# Side-chain replacements in a minibinder against ribosomal protein bL21

The target was large ribosomal subunit protein bL21 from the Parcubacteria group.

Target sequence: MPIAVIKTGGKQYVVTAGKNLQIEKIEGNVGDKVVFETMLISDEKGENVEIGKPVLDNRVEGKIIKQARDRKIDIIKFKSKVRYKRINGHRQHHTQVEITKI

Starting binder sequence: ALKFYEYFFVKFLRRERGDLYNLFGGRHPELFAAFDAAEPGGVPDETVADMTRAFENDPELARAFVRFIMEHYINQ

Here is the predicted structure of the unmutated complex.
């Protein structure tokens, strides 16, 4: 089973095929194919390691499975008898992808 | 910017595998010194290039890194 380290949104992620990730938002619709900058690809034992200088060509592919497009921040304050309670419904800017090819 | 590499060189080897830190530090003294001297997230691009060459020229180091990834991020 190959592994990879990808770089997207200024962050790095360790991935394997079939893995779902939550990453920094990228543009696209659910079902869209995406390719990632790839820093490293290897087998599980490290016997065949490919290392980018600093990146390999776009080797890792994924499919967008969910998008958070709404940027509104829902902050609801509740005032109880003794304290405030705030519901933190902060919508994060993120994309979920499934890794389809390494 | 290289979270997994910085953690491996600066923290994991020194804290959990001092034997490997000494072994690979002896083989790659300038590379290990550069990681040790860098601010977190501030590893220069030149050091990244040196690391890449070290991995290509030292398969034992590359395997140690992949095993670290497997143990801490995939098999956990």
């Amino acid at each position: 089973m190959p592994i990879a380290v990808i770089k997207t949104g200024g962050k790095q992620y360790v991935v394997t095929a079939g893995k779902n990730l939550q990453i920094e938002k990228i543009e696209g619709n659910v079902g869209d194919k995406v390719v990632f900058e790839t820093m490293l690809i290897s087998d599980e034992k490290g016997e065949n390691v490919e290392i980018g200088k600093p990146v390999l060509d776009n080797r890792v592919e994924g499919k967008i499975i969910k998008q958070a497009r709404d940027r509104k921040i829902d902050i609801i304050k509740f005032k109880s008898k003794v304290r405030y309670k705030r519901i933190n419904g902060h919508r994060q800017h993120h994309t979920q992808v499934e890794i389809t090819k390494i | 910017a290289l979270k997994f590499y910085e953690y491996f060189f600066v923290k994991f080897l020194r804290r959990e595998r001092g034997d490997l830190y000494n072994l690979f530090g002896g083989r790659h003294p300038e590379l290990f010194a550069a990681f040790d001297a860098a601010e977190p997230g501030g590893v220069p691009d030149e050091t990244v290039a040196d690391m890449t060459r070290a991995f290509e020229n030292d398969p034992e180091l590359a395997r140690a890194f992949v095993r670290f990834i497997m143990e801490h991020y995939i098999n956990q």

All structures and binding effects described here were computed, not measured.

## Trial 1: tyrosine in place of Phe4, phenylalanine in place of Ile69, tyrosine in place of Met70

In this mutant, predicted binding was greatly diminished, and the starting design remained the incumbent. The binder's Phe4, in helix 1, had rested on target strand residues Val5, Gln12, Tyr13 and Val14. In its helix 5, Ile69 had met target Val14, and Met70 target Ile3 and Glu44. The variant had no reliable placement. All three side chains grew, so crowding was plausible.

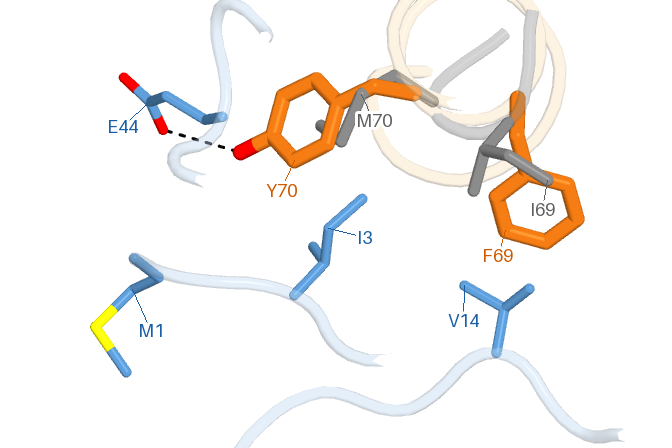
Tyrosine in place of Met70 and phenylalanine in place of Ile69, with old side chains gray, new ones orange, and target Met1, Ile3, Val14 and Glu44 blue. Here and below, any dashes link polar atoms that lie close in one sampled model; the text goes by what most predictions agree on, which may be fewer bonds.

## Trial 2: glycine in place of Ala1, isoleucine in place of Val66, leucine in place of Ile69

This set outperformed the incumbent in prediction and was carried forward. Binder Val66 had touched target Ser42 and Gly46; isoleucine, one carbon larger, also reached target Ile3, Leu40, Glu44 and Val49. Binder Leu69 kept target Val14 and added Ile3, while binder Ile74 shifted from target Ile3 to Val15. In this model, binder Gly1 lacked alanine's backbone hydrogen bond to target Gln12. Fuller hydrophobic packing probably helped, though no replacement was isolated.

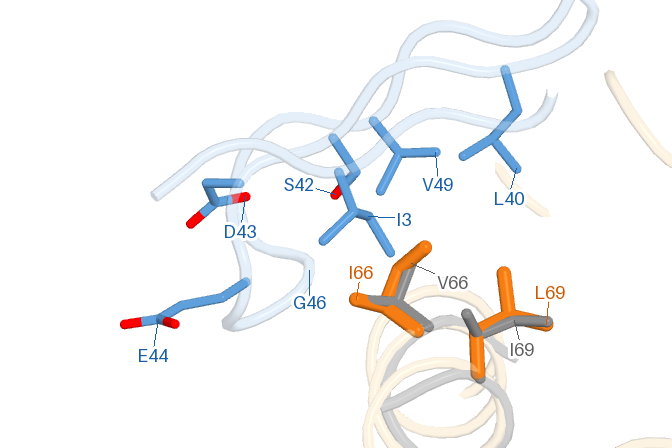
Isoleucine in place of Val66 and leucine in place of Ile69, with target Ile3, Leu40, Ser42 and Val49.

## Trial 3: tryptophan in place of Phe4, phenylalanine in place of Thr52, arginine in place of Phe55

These replacements were predicted to disfavor complex formation strongly and were dropped. In binder helix 4, Thr52 and Phe55 had both leaned on target Ile51, with threonine also hydrogen-bonding to the backbone of target Gly52. No dependable complex emerged. A charge beside that hydrophobic contact, or extra bulk at binder positions 4 and 52, may have been responsible.

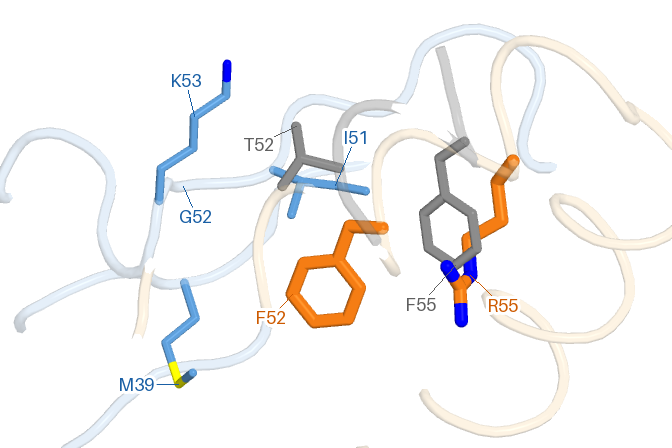
Phenylalanine in place of Thr52 and arginine in place of Phe55, overlaid on the earlier pose with target Met39, Ile51, Gly52 and Lys53.

## Trial 4: leucine in place of Asp45, tyrosine in place of Phe65, lysine in place of Leu69

With these applied, binding was expected to weaken sharply, so the incumbent stayed. Binder Asp45 had only grazed target Pro54, whereas binder Phe65 had covered target Leu40, and binder Leu69 target Ile3 and Val14. The variant's position was uncertain. Burying lysine's charge against nonpolar residues was one possible cost.

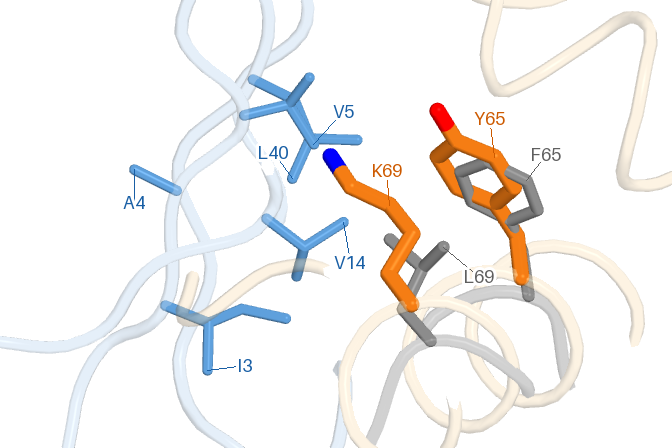
Lysine in place of Leu69 and tyrosine in place of Phe65, overlaid on the earlier pose with target Ile3, Val5, Val14 and Leu40.

## Trial 5: glutamate in place of Phe4, tyrosine in place of Glu6, isoleucine in place of Thr52

This variant was a keeper, predicted to bind far better. On the binder, Glu4 gave up phenylalanine's contacts, Tyr6 only brushed target Ile51, and Ile52 lay against target Ile51 and Lys53 without threonine's hydrogen bond. However, binder Leu2 gained target Met39 and Leu40, and binder Tyr5 gained target Val5. Helix 1 may have settled into a better fit through these unchanged neighbors.

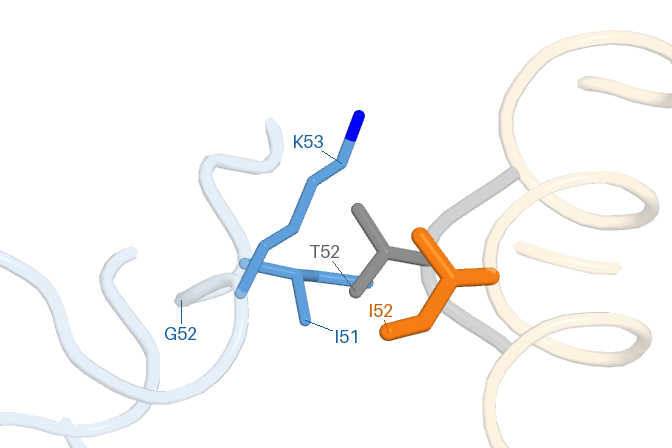
Isoleucine in place of Thr52, with target Ile51, Gly52 and Lys53.

## Trial 6: aspartate in place of Gly1, methionine in place of Leu23, leucine in place of Ile74

In this mutant, predicted binding was roughly preserved, and the incumbent stayed. Binder Asp1 made the backbone hydrogen bond to target Gln12 that glycine showed in the incumbent. Binder position 23, in helix 2, had no lasting contact either way. Binder Leu74 retained target Val14, Val15 and Thr16, suggesting that either isomer fitted, although binder Leu69 lost target Ile3.

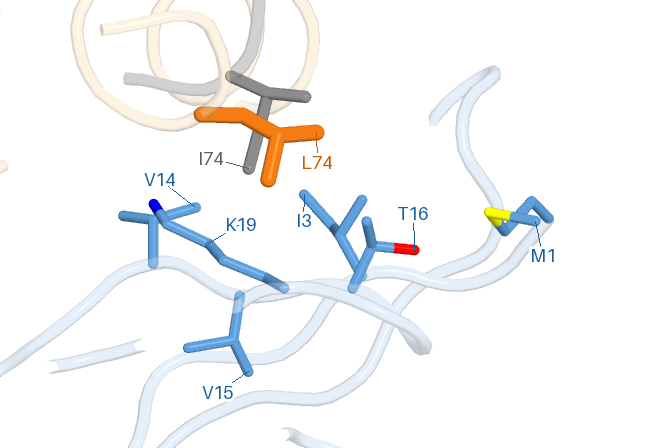
Leucine in place of Ile74, with target Val14, Val15 and Thr16.

## Trial 7: valine in place of Tyr73

This replacement fell far below the incumbent in prediction and was discarded. Tyr73, in binder helix 5, had lain against target Val14, while valine made no consistent contact. The short, branched side chain probably could not span the distance that the ring had covered.

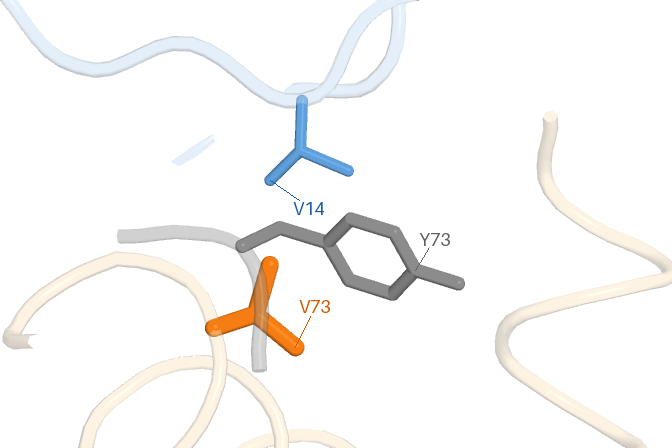
Valine in place of Tyr73, with target Val14.

## Trial 8: leucine in place of Met70

Leucine was predicted to disfavor complex formation strongly and was not kept. Binder Met70 had reached target Ile3 and Glu44, but the variant could not be placed reliably. Since both side chains are hydrophobic and similar in size, methionine's flexible, unbranched shape seemed to matter.

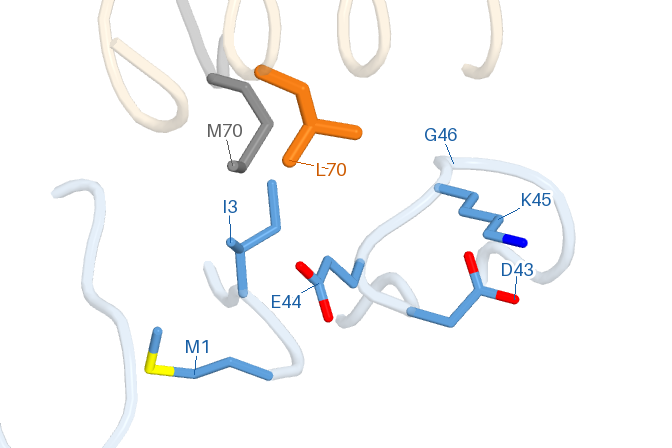
Leucine in place of Met70, with target Ile3, Asp43 and Glu44.

## Trial 9: tryptophan in place of Ile52, arginine in place of Met70, serine in place of Ile74

With these applied, binding was expected to weaken greatly, and the incumbent stood. No trustworthy bound arrangement resulted. The set put a large ring near target Ile51, a charge near target Ile3 and a small polar group near target Val14. Any of these could have spoiled hydrophobic packing.

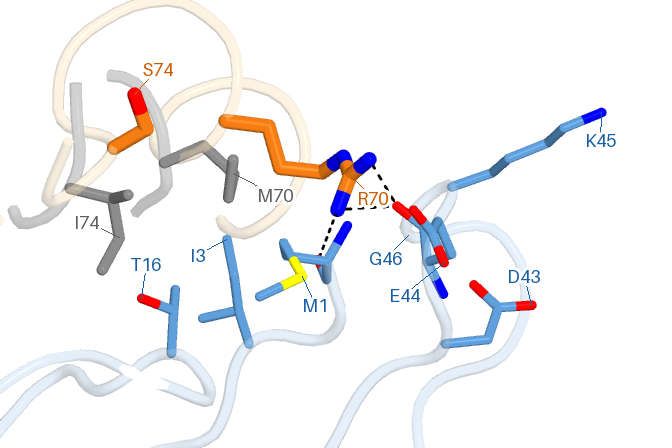
Arginine in place of Met70 and serine in place of Ile74, with target Ile3, Thr16 and Glu44.

## Trial 10: tyrosine in place of Arg63

This variant was dropped, with far worse predicted binding. Arg63, in binder helix 5, had rested on target loop residue Gly46, and the variant had no convincing placement. A flexible, positive side chain may suit this loop, which carries target Glu44 and Glu47, better than a rigid ring, although no salt bridge was seen there.

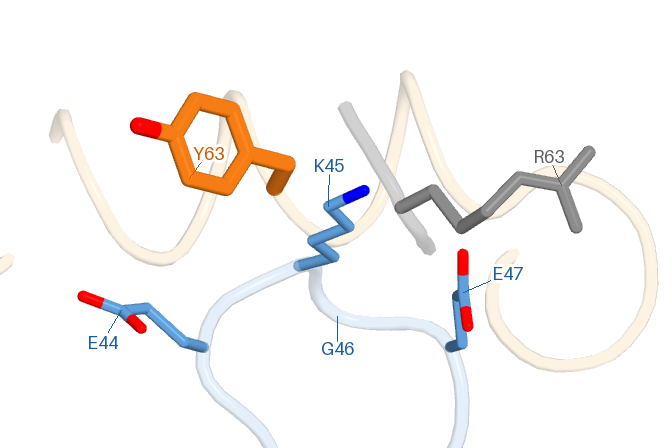
Tyrosine in place of Arg63, with target Glu44, Lys45, Gly46 and Glu47.

## Trial 11: threonine in place of Ile52

In this mutant, predicted binding was enhanced, making it the incumbent. The binder's restored Thr52 kept target Ile51 but not Lys53, and binder Gly1 lost its hydrogen bond to target Gln12. These contacts did not explain the gain. The result suggested that the advance in trial 5 had come from binder Glu4, Tyr6 or both.

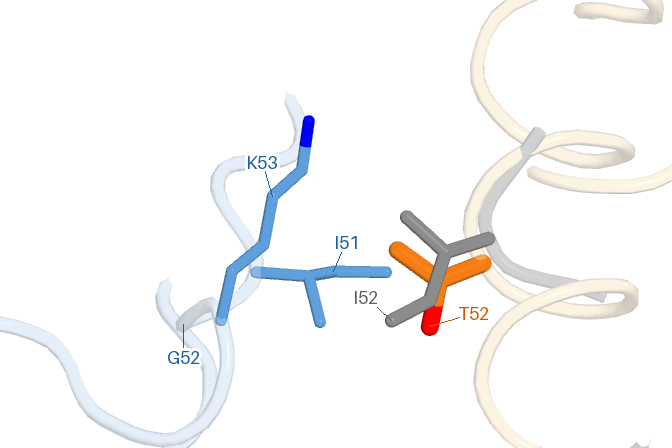
Threonine in place of Ile52, with target Ile51, Gly52 and Lys53.

## Trial 12: phenylalanine in place of Leu2, lysine in place of Arg63, tyrosine in place of Phe65

This set greatly underperformed the incumbent in prediction and was set aside. Binder Phe2 kept leucine's contacts with target Val5, Met39 and Leu40, adding target Ile51 and a backbone hydrogen bond to target Gln12. Binder Lys63 and Tyr65 still met target Gly46 and Leu40, respectively. The contacts left the decline unexplained, though tyrosine's hydroxyl may have been costly to bury.

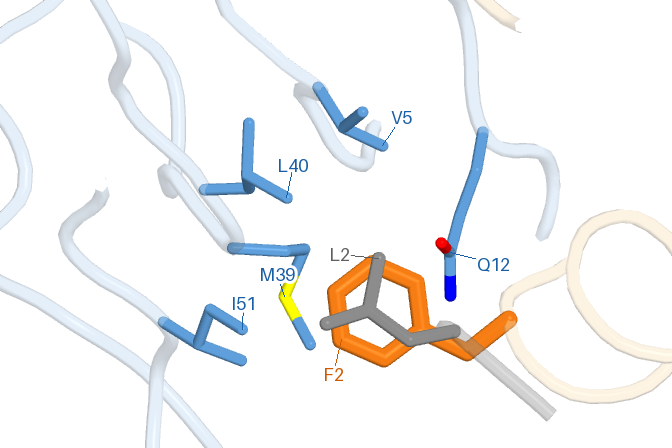
Phenylalanine in place of Leu2, with target Val5, Gln12, Met39, Leu40 and Ile51.

## Trial 13: tyrosine in place of Leu2, valine in place of Ile66, methionine in place of Ile74

These replacements were predicted to disfavor complex formation heavily and were rejected. Binder Tyr2 kept target Met39 but traded Val5 and Leu40 for Pro54, and binder Val66 lost target Leu40 and Glu44. Binder Met74 added target Ile3 and a backbone hydrogen bond to target Lys19. Thinner packing around target Leu40 may have outweighed those additions.

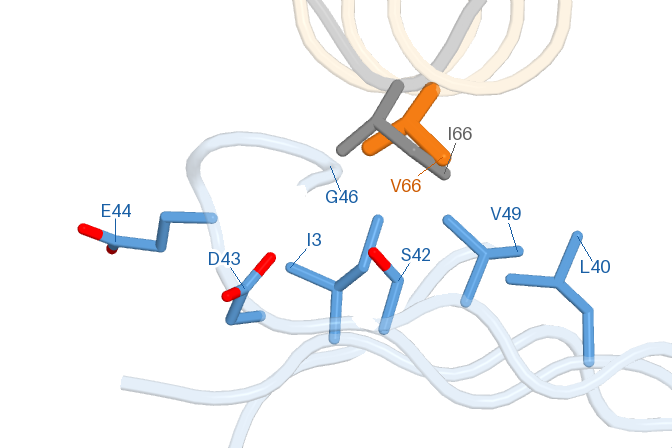
Valine in place of Ile66, with target Leu40, Ser42, Glu44, Gly46 and Val49.

## Trial 14: aspartate in place of Gly1, leucine in place of Tyr5, phenylalanine in place of Tyr6

With these applied, binding was expected to weaken, so the incumbent remained. Binder Leu5 kept target Val5 and Val14 but lost tyrosine's packing against target Gln12 and its hydrogen bond to that residue's backbone. Binder Phe6 lost a glancing contact with target Ile51. A backbone hydrogen bond from binder Asp1 to target Gln12 apparently did not compensate.

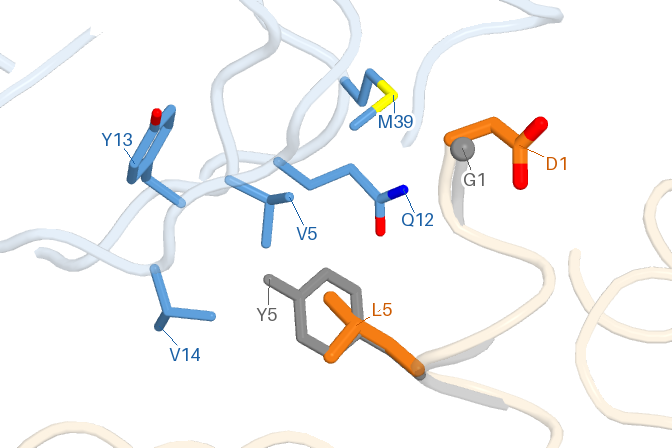
Leucine in place of Tyr5 and aspartate in place of Gly1, with target Val5, Gln12, Val14 and Met39.

## Trial 15: tyrosine in place of Arg63, with Thr52 present

This variant was also dropped, predicted to bind far worse. Binder Arg63 had still touched target Gly46, and tyrosine again left the complex uncertain. The penalty therefore held with either isoleucine or threonine at binder position 52.

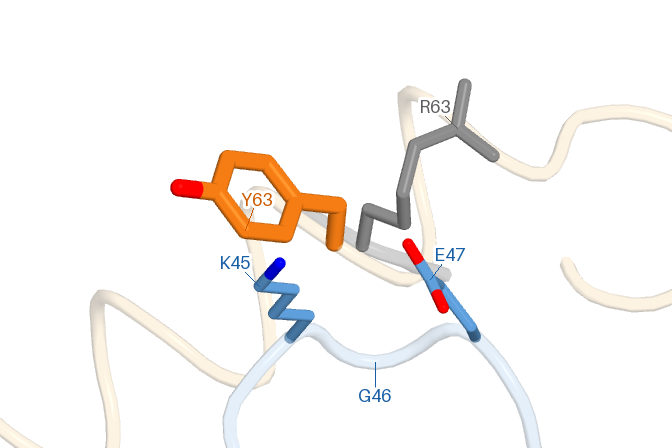
Tyrosine in place of Arg63, with target Lys45, Gly46 and Glu47.

## Trial 16: alanine in place of Met70

In this mutant, predicted binding was greatly diminished, and methionine stayed. Binder Ala70 lost target Ile3 and scarcely reached target Glu44, although binder Ile74 picked up target Ile3. Together with the leucine result, this suggested a need for both length and a slender shape.

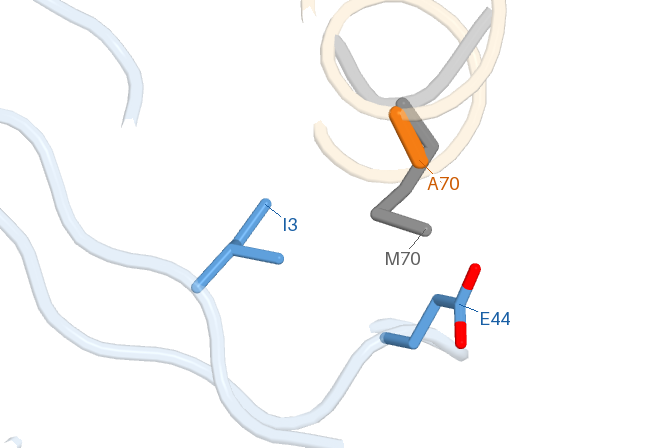
Alanine in place of Met70, with target Ile3 and Glu44.

## The best design and what the predictions favored

The trial 11 design ranked highest, with predicted binding far better than the start and a confidently modelled interface. It carried glycine in place of Ala1, glutamate in place of Phe4, tyrosine in place of Glu6, isoleucine in place of Val66 and leucine in place of Ile69.

Final binder sequence: GLKEYYYFFVKFLRRERGDLYNLFGGRHPELFAAFDAAEPGGVPDETVADMTRAFENDPELARAFIRFLMEHYINQ

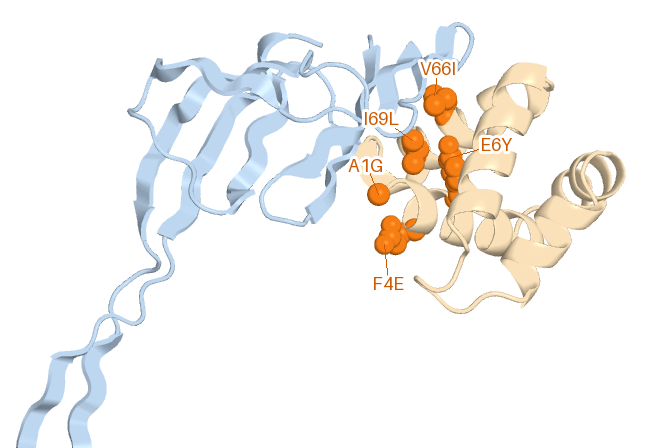
The final complex, with the target pale blue, the binder pale orange and side chains that differ from the start as orange spheres.

The predictions favored closely fitted hydrophobic side chains over the target's strands. In binder helix 5, that meant Phe65 and Ile66 against target Leu40, slender Met70 against target Ile3, and aliphatic Leu69 and Ile74 with aromatic Tyr73 around target Val14. Flexible binder Arg63 was preferred beside target Gly46.

In binder helix 1, they favored Leu2 against target Val5, Met39 and Leu40, and a hydrogen-bonding Tyr5 at target Gln12, accompanied by binder Glu4 and Tyr6. In binder helix 4, small Thr52 and aromatic Phe55 covered target Ile51, while binder Glu56, never varied, formed a salt bridge with target Lys53.

On the binder, the predictions argued most directly against tyrosine at 63, leucine or alanine at 70, and valine at 73. Combined replacements also cautioned against larger rings at 2, 4 and 52, tyrosine at 65, and positive charges at 55, 69 and 70.